# Reshaping an antibody interface with a TfoX domain protein

The target is a TfoX C-terminal domain-containing protein from Gammaproteobacteria: MHPSQSELLQLKNLGLASVNILHSVGIRSRDDLHRVGPVEAFISIRSRGINASRVLLYALQGALLDVHWNDLDPDLKARLASEADRQLSASRAR

The starting binder is an antibody Fv: VH: QVQLVESGGGVVQPGGSLRLSCAASGFTFSNYSMHWVRQVPGKGLEWVAIIRPSGFFQYYADSVQGRFTISRDNSKKTLFLRMNSLRAEDTAVYYCAKGAIRKNAFDYWGQGTLVTVSS VL: DIQMTQSPSTLSASVGDRVTITCRASQGIYKALAWYQQKPGKAPKLLIYKASNLQSGVPSRFSGSGSGTEFTLTITSLQPEDFATYYCQQEVLYATFGQGTKVEIK

Backbone model:
Amino acid sequence: MHPSQSELLQLKNLGLASVNILHSVGIRSRDDLHRVGPVEAFISIRSRGINASRVLLYALQGALLDVHWNDLDPDLKARLASEADRQLSASRAR
Amino acid sequence: QVQLVESGGGVVQPGGSLRLSCAASGFTFSNYSMHWVRQVPGKGLEWVAIIRPSGFFQYYADSVQGRFTISRDNSKKTLFLRMNSLRAEDTAVYYCAKGAIRKNAFDYWGQGTLVTVSS
Amino acid sequence: DIQMTQSPSTLSASVGDRVTITCRASQGIYKALAWYQQKPGKAPKLLIYKASNLQSGVPSRFSGSGSGTEFTLTITSLQPEDFATYYCQQEVLYATFGQGTKVEIK
Repeated sequence: MHPSQSELLQLKNLGLASVNILHSVGIRSRDDLHRVGPVEAFISIRSRGINASRVLLYALQGALLDVHWNDLDPDLKARLASEADRQLSASRAR
Repeated sequence: QVQLVESGGGVVQPGGSLRLSCAASGFTFSNYSMHWVRQVPGKGLEWVAIIRPSGFFQYYADSVQGRFTISRDNSKKTLFLRMNSLRAEDTAVYYCAKGAIRKNAFDYWGQGTLVTVSS
Repeated sequence: DIQMTQSPSTLSASVGDRVTITCRASQGIYKALAWYQQKPGKAPKLLIYKASNLQSGVPSRFSGSGSGTEFTLTITSLQPEDFATYYCQQEVLYATFGQGTKVEIK
């Protein structure tokens, strides 16, 4: 499937660059992203050596909630970042 | 057609351990997040843990963090909850629940298995 | 953790009444809110997902509304089978439940 035709482009916050990254970690559909979850998708991307910022983490959560990433509650952003850091530390310690 | 059947409940002493199982059928088990939810008899629902479809990511309620371990065997379509260092307040009916795609909700539940922590 | 507070804790009503149950979140949860019905000795049953979507097989007298921090479950004409306990639940990252609302016959 060509990224420009991906159903992921219909989700808020996700453009062609983000969709290309998601395809590279095997996330190709709305259902794939929902199944994997936002923190887990972000960890998979970072584990492949892609230097994704926390903005992508917020974008993924916003896509799942149908909310612009910049409109996410600051407390939610902090929880997402904390969970991502915890999961990254656990993964790298092995 | 979807069925979730919990087992492994029983009476255990404080500080003891117990392992709950949930047998799933009627859906593609490996596609869904699975949850444990508990309920003290006569009280409300308390979410306990989630495990993502792959089995590699788990999250826990603060009340059980470090004591409980959620796991799954996708080939056997079975969800598990290993409970260590059990306390009186862990006494509850434990439900297995299936996450729903795109719904942020649990669409199917088992009938529960009772765990009693009693000295 | 996101705290979910339901009101009232107990509600007495008659068949045919319009019943409203409120759920408040301690922070914004957008529309990531579900409602469940539970009868004694039974597992919970999903009624409403994403604040306002009726789950398949649920009677149309049930409806949900709200977003952000304030949510409402409405039963427009209470039936005998609707006497039960109702729970709201958020799932933004992981789930938390309200404490429940028991709907009793008057």

The site is mostly helical. The heavy chain faces a charged stretch of the target that includes R30, D31, H34, R35 and E40. The light chain covers hydrophobic target residues L65, V67, L72 and L76, bordered by D73 and R79.

All structures and binding effects described here are computed, not measured. Antibody residues are labelled heavy or light and numbered sequentially along each chain. Each variant is compared with the working design, the best so far, which is initially the starting Fv.

## CDR-H2 and its neighboring loops

Heavy R52S with light Y94K is predicted to be very harmful. In the working design, heavy R52 forms a salt bridge with target E40, while light Y94 only grazes target R79. The variant has no reliable pose, so its contacts are unknown. Removing a complementary charge and putting lysine near an arginine could both contribute.

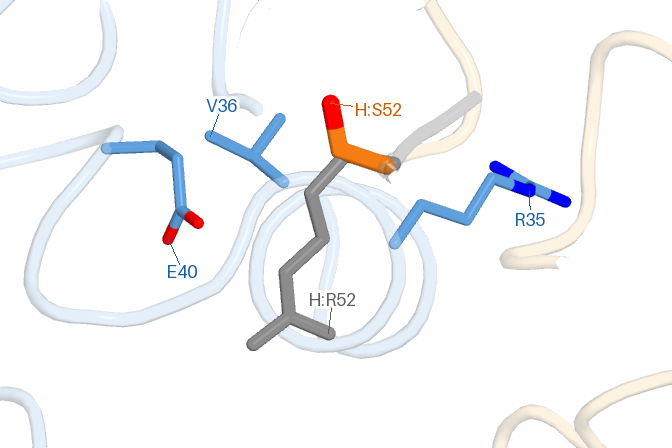
Heavy R52S laid onto the earlier design's pose near target R35, V36 and E40, with the old side chain gray, the new one orange and target residues blue. These views use one predicted model apiece and draw its polar contacts as dashes; the text follows the consensus of the predictions, so the two can differ.

Heavy N31Q/P53W is predicted to be harmless, but brings no gain and is not kept. Both original residues rest against target R35. Heavy Q31 now makes a backbone hydrogen bond with it, and the larger heavy W53 also reaches target V36. Meanwhile heavy I101 loses its packing against R35, so the changes may cancel.

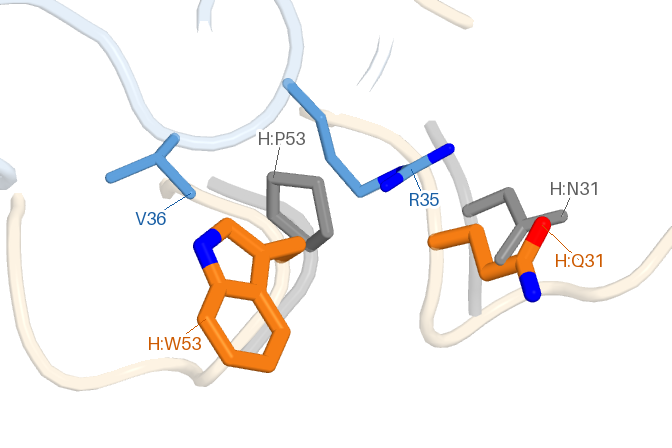
Heavy N31Q/P53W beside target R35 and V36.

## CDR-L1 and the hydrophobic patch

With heavy I101Y and light Y30L, the antibody is expected to be a much weaker binder. Heavy I101 originally lies against target D31 and R35. Light Y30 covers target L65, V67, L72 and L76 and hydrogen-bonds to the D73 backbone. No dependable pose emerges for the variant, and the loss cannot be assigned to either mutation.

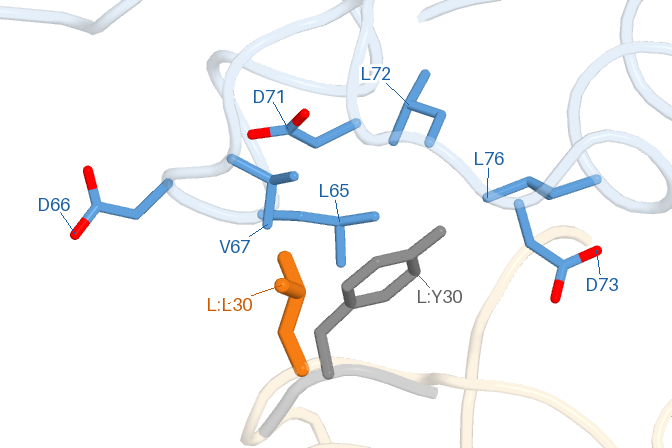
Light Y30L laid onto the earlier design's pose near target L65, V67, L72, D73 and L76.

Pairing heavy S33P with light Y30T is computed to be neutral, and the working design stays. Heavy position 33 gives up a marginal contact with target R35, and the small light T30 retains only target V67. Heavy R52 trades its E40 salt bridge for hydrogen bonds to the target backbone at H34 and R35. Apparently neither the tyrosine's broad coverage nor that salt bridge is indispensable.

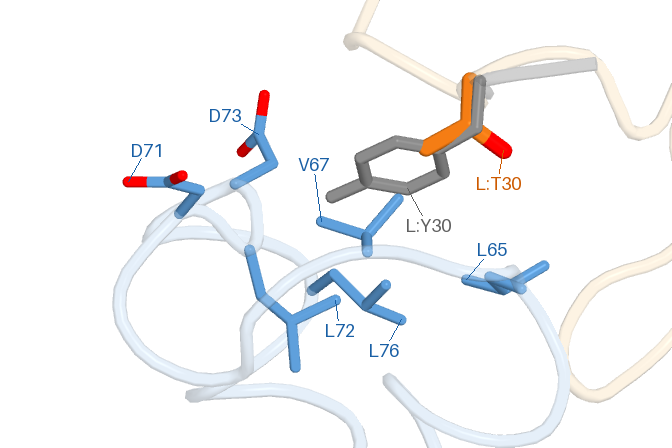
Light Y30T with target L65, V67, L72, D73 and L76.

Heavy F57H with light Q27Y is predicted to bind about as well as the working design and is set aside. Heavy H57 keeps the phenylalanine's contact with target E40 but loses I43. Light Y27 settles against target D73, D75 and L76, which glutamine only brushed. Added packing on one chain may offset lost packing on the other.

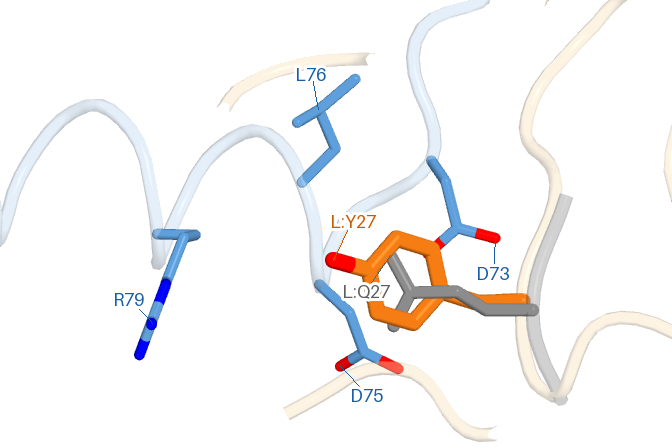
Light Q27Y beside target D73, D75, L76 and R79.

The combination of heavy R52S and light Y30H is computed to be unfavorable. Serine hardly reaches target E40, so the salt bridge disappears, and heavy Y59 lets go of E40 too. Light H30 preserves the hydrogen bond to target D73 but loses L65 and L76. Since threonine is tolerated there with less coverage, the missing arginine is the likelier cause.

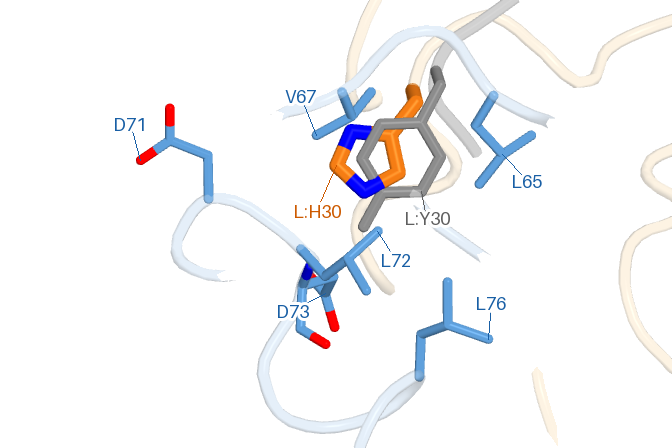
Light Y30H with target L65, V67, L72, D73 and L76.

## The charged surface around target R35 and E40

Heavy P53E/F57S is predicted to bind far worse. Heavy E53 still lies against target R35, and heavy S57 gains a hydrogen bond to target E40 while losing I43. These modest changes do not explain so large a drop. Losing both proline's rigidity and an aromatic surface may unsettle the loop.

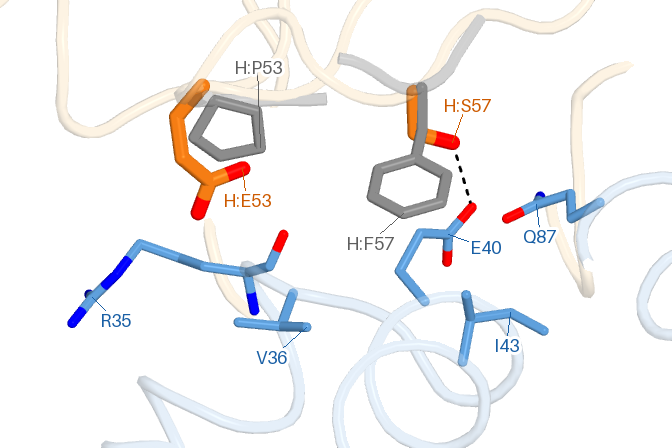
Heavy P53E/F57S near target R35, V36, E40 and I43.

Heavy P53Q/I101R is computed to be strongly unfavorable. The original proline and isoleucine both offer nonpolar surface to target R35, and the variant cannot be placed with confidence. An arginine at heavy 101 could in principle pair with target D31, but repulsion from R35 may outweigh that.

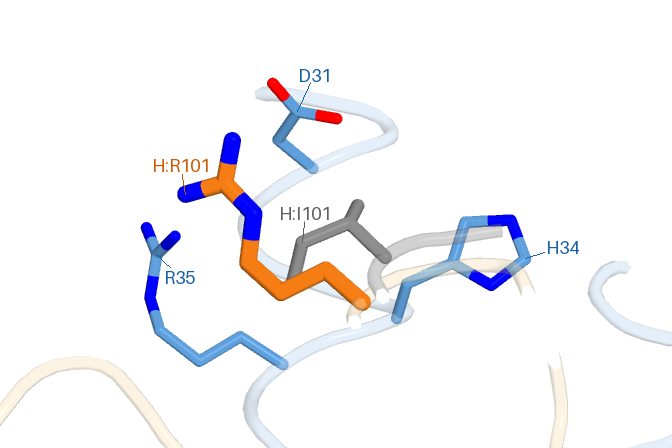
Heavy I101R with target D31, H34 and R35.

The heavy N31V/R52E variant is expected to be a far weaker binder. Heavy N31 originally touches target R35, and heavy R52 pairs with target E40. There is no trustworthy new pose to inspect, but reversing the charge would set one carboxylate against another, a plausible reason for the loss. The starting Fv remains the working design.

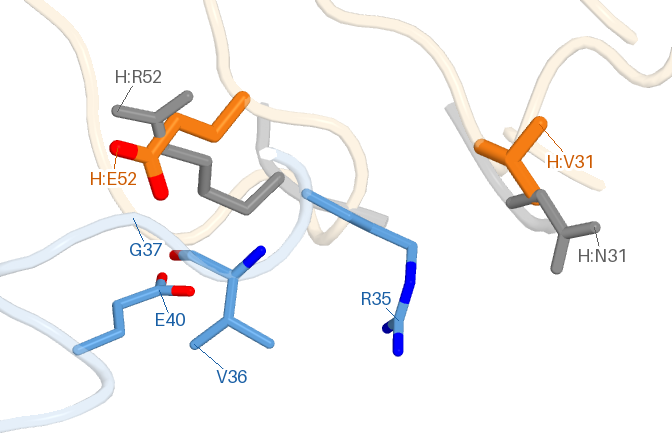
Heavy N31V/R52E near target R35, V36, G37 and E40.

## The surfaces around target L64 and L76

Heavy N104F with light Q27F is predicted to bind far better and becomes the working design. Heavy N104 has no stable contact, whereas phenylalanine reaches target H34, L64 and L65. Light F27 turns glancing contacts into packing against target D73, D75, L76 and R79. Light V92 also gains target L65, although light I2 loses R79. Burying nonpolar surface probably drives the gain, but the share of each ring is unknown.

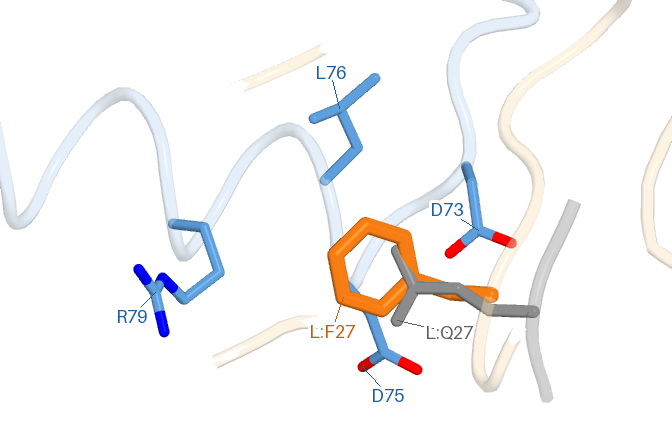
Light Q27F beside target D73, D75, L76 and R79.

## Target E40 and its neighbors

Adding heavy F57Y and light A32V is predicted to be harmful. Heavy Y57 meets target E40 and I43 just as phenylalanine does, and light V32, like alanine, only skims target L65. Light V92 loses its contact with L65, which may reflect crowding, but the contacts otherwise explain little.

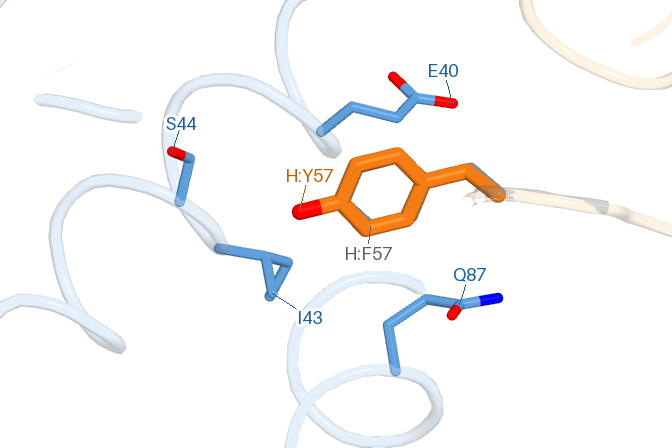
Heavy F57Y with target E40, I43, S44 and Q87.

Heavy Y59R with light F27H is expected to give a weaker binder. Heavy Y59 contacts target E40, E83 and Q87, whereas arginine forms a salt bridge with E83 but sits close to the like charge of target R86. Heavy R52 also loses its E40 pairing, and light H27 retains only target D75. The new salt bridge seems too little to repay these costs.

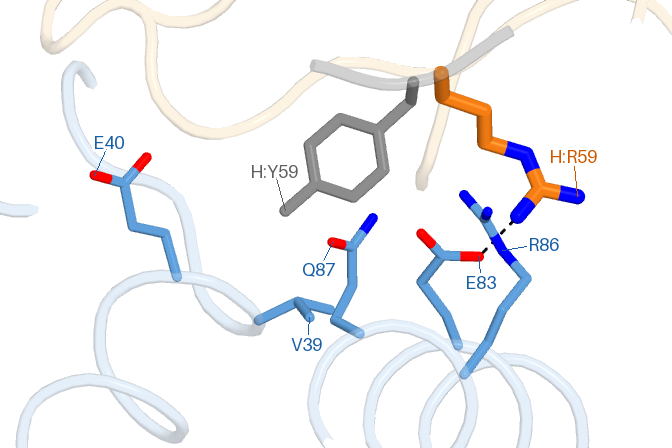
Heavy Y59R near target E40, E83, R86 and Q87.

## CDR-H3 and the light-chain loops

Heavy R52K/R102Y is computed to make little difference and is not carried forward. Heavy K52 still touches target E40, without the salt bridge. Heavy Y102 gives up the arginine's pairing with target D31, but removes a like charge near R30 and adds hydrogen bonds to H34 and the L64 backbone. The trade appears even, perhaps helped by lysine preserving the positive charge at heavy 52.

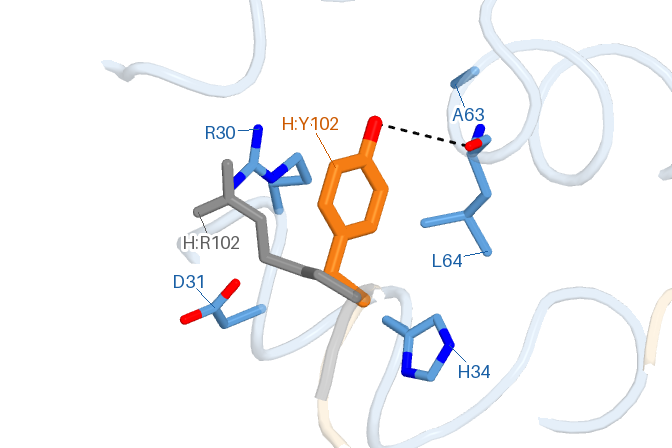
Heavy R102Y with target R30, D31, H34 and L64.

For heavy N31Y/I101Y, the prediction is worse binding. Heavy position 31 makes only slight contact with target R35 before and after. Heavy Y101 keeps the packing against target D31 and R35 and adds a hydrogen bond to R35. The contacts do not account for the decline, a reminder that an extra hydrogen bond guarantees nothing.

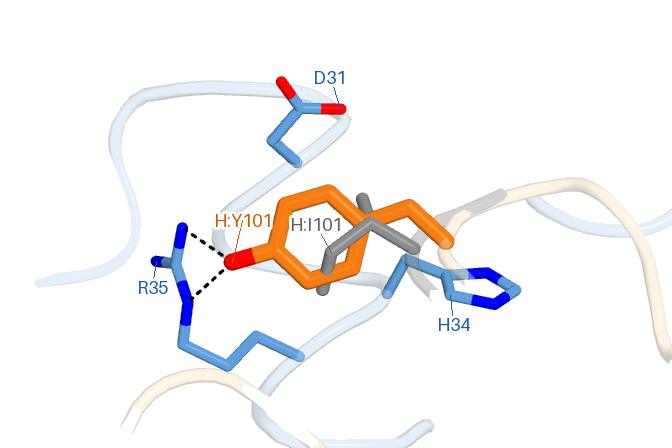
Heavy I101Y beside target D31, H34 and R35.

Heavy I101F with light L93F is predicted to be helpful, and both mutations join the working design. Heavy F101 keeps target D31 and R35 and adds H34. Light L93 touches only target R79, while phenylalanine also spans L76, L80 and E83. The broader packing seems to outweigh heavy Y59 losing target E40 and Q87, though neither mutation is tested alone.

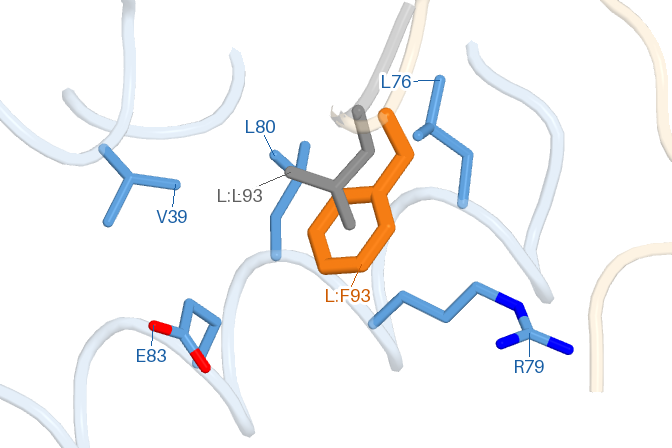
Light L93F with target L76, R79, L80 and E83.

Heavy G99D with light Y30V is computed to be favorable and is adopted. Heavy position 99 has no lasting target contact as either residue. Light V30 keeps target L65 and V67 but drops L72 and the hydrogen bond to D73. The contacts leave this gain unexplained; an effect on loop shape is one possibility.

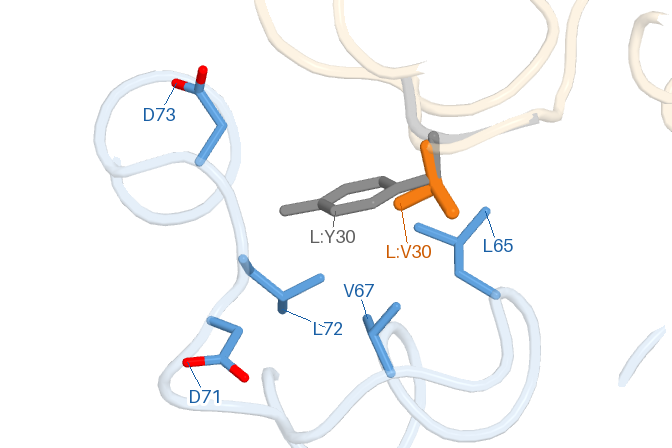
Light Y30V near target L65, V67, L72 and D73.

## The whole interface

The best design overall carries heavy G99D/I101F/N104F and light Q27F/Y30V/L93F. Its interface is modelled with confidence, and it is predicted to bind far better than the starting Fv.

Its sequence is: VH: QVQLVESGGGVVQPGGSLRLSCAASGFTFSNYSMHWVRQVPGKGLEWVAIIRPSGFFQYYADSVQGRFTISRDNSKKTLFLRMNSLRAEDTAVYYCAKDAFRKFAFDYWGQGTLVTVSS VL: DIQMTQSPSTLSASVGDRVTITCRASFGIVKALAWYQQKPGKAPKLLIYKASNLQSGVPSRFSGSGSGTEFTLTITSLQPEDFATYYCQQEVFYATFGQGTKVEIK

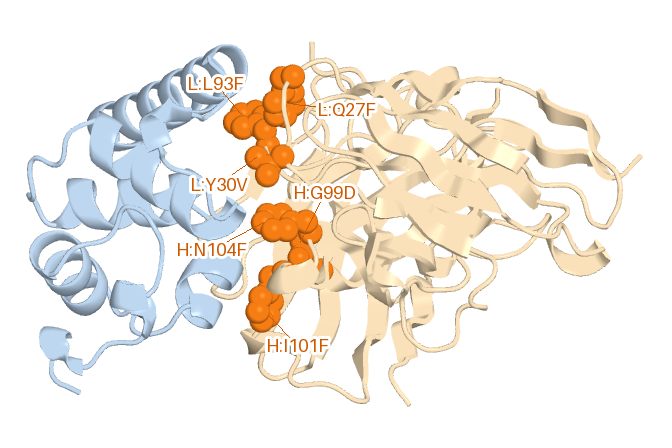
The final complex, with the target pale blue, the binder pale orange and side chains that differ from the start as orange spheres.

The predictions favor aromatic packing on the target's leucine-bearing surfaces: phenylalanine at heavy 104 against target H34, L64 and L65, and at light 27 and 93 around target L76. They also favor phenylalanine at heavy 101, over target D31, H34 and R35, and valine at light 30 together with aspartate at heavy 99. These mutations arrive in pairs, so their individual value is inferred.

On the charged side, the favored designs keep a positive residue at heavy 52 near target E40, proline at heavy 53 against R35, and phenylalanine at heavy 57 against I43. Heavy 102 pairs with target D31 as arginine, although tyrosine appears tolerated.

The predictions argue against serine or glutamate at heavy 52, glutamate or glutamine at heavy 53, serine or tyrosine at heavy 57, arginine at heavy 59, and arginine or tyrosine at heavy 101, each judged alongside a second mutation. Overall, they favor extending nonpolar contact while keeping a positive charge opposite target E40.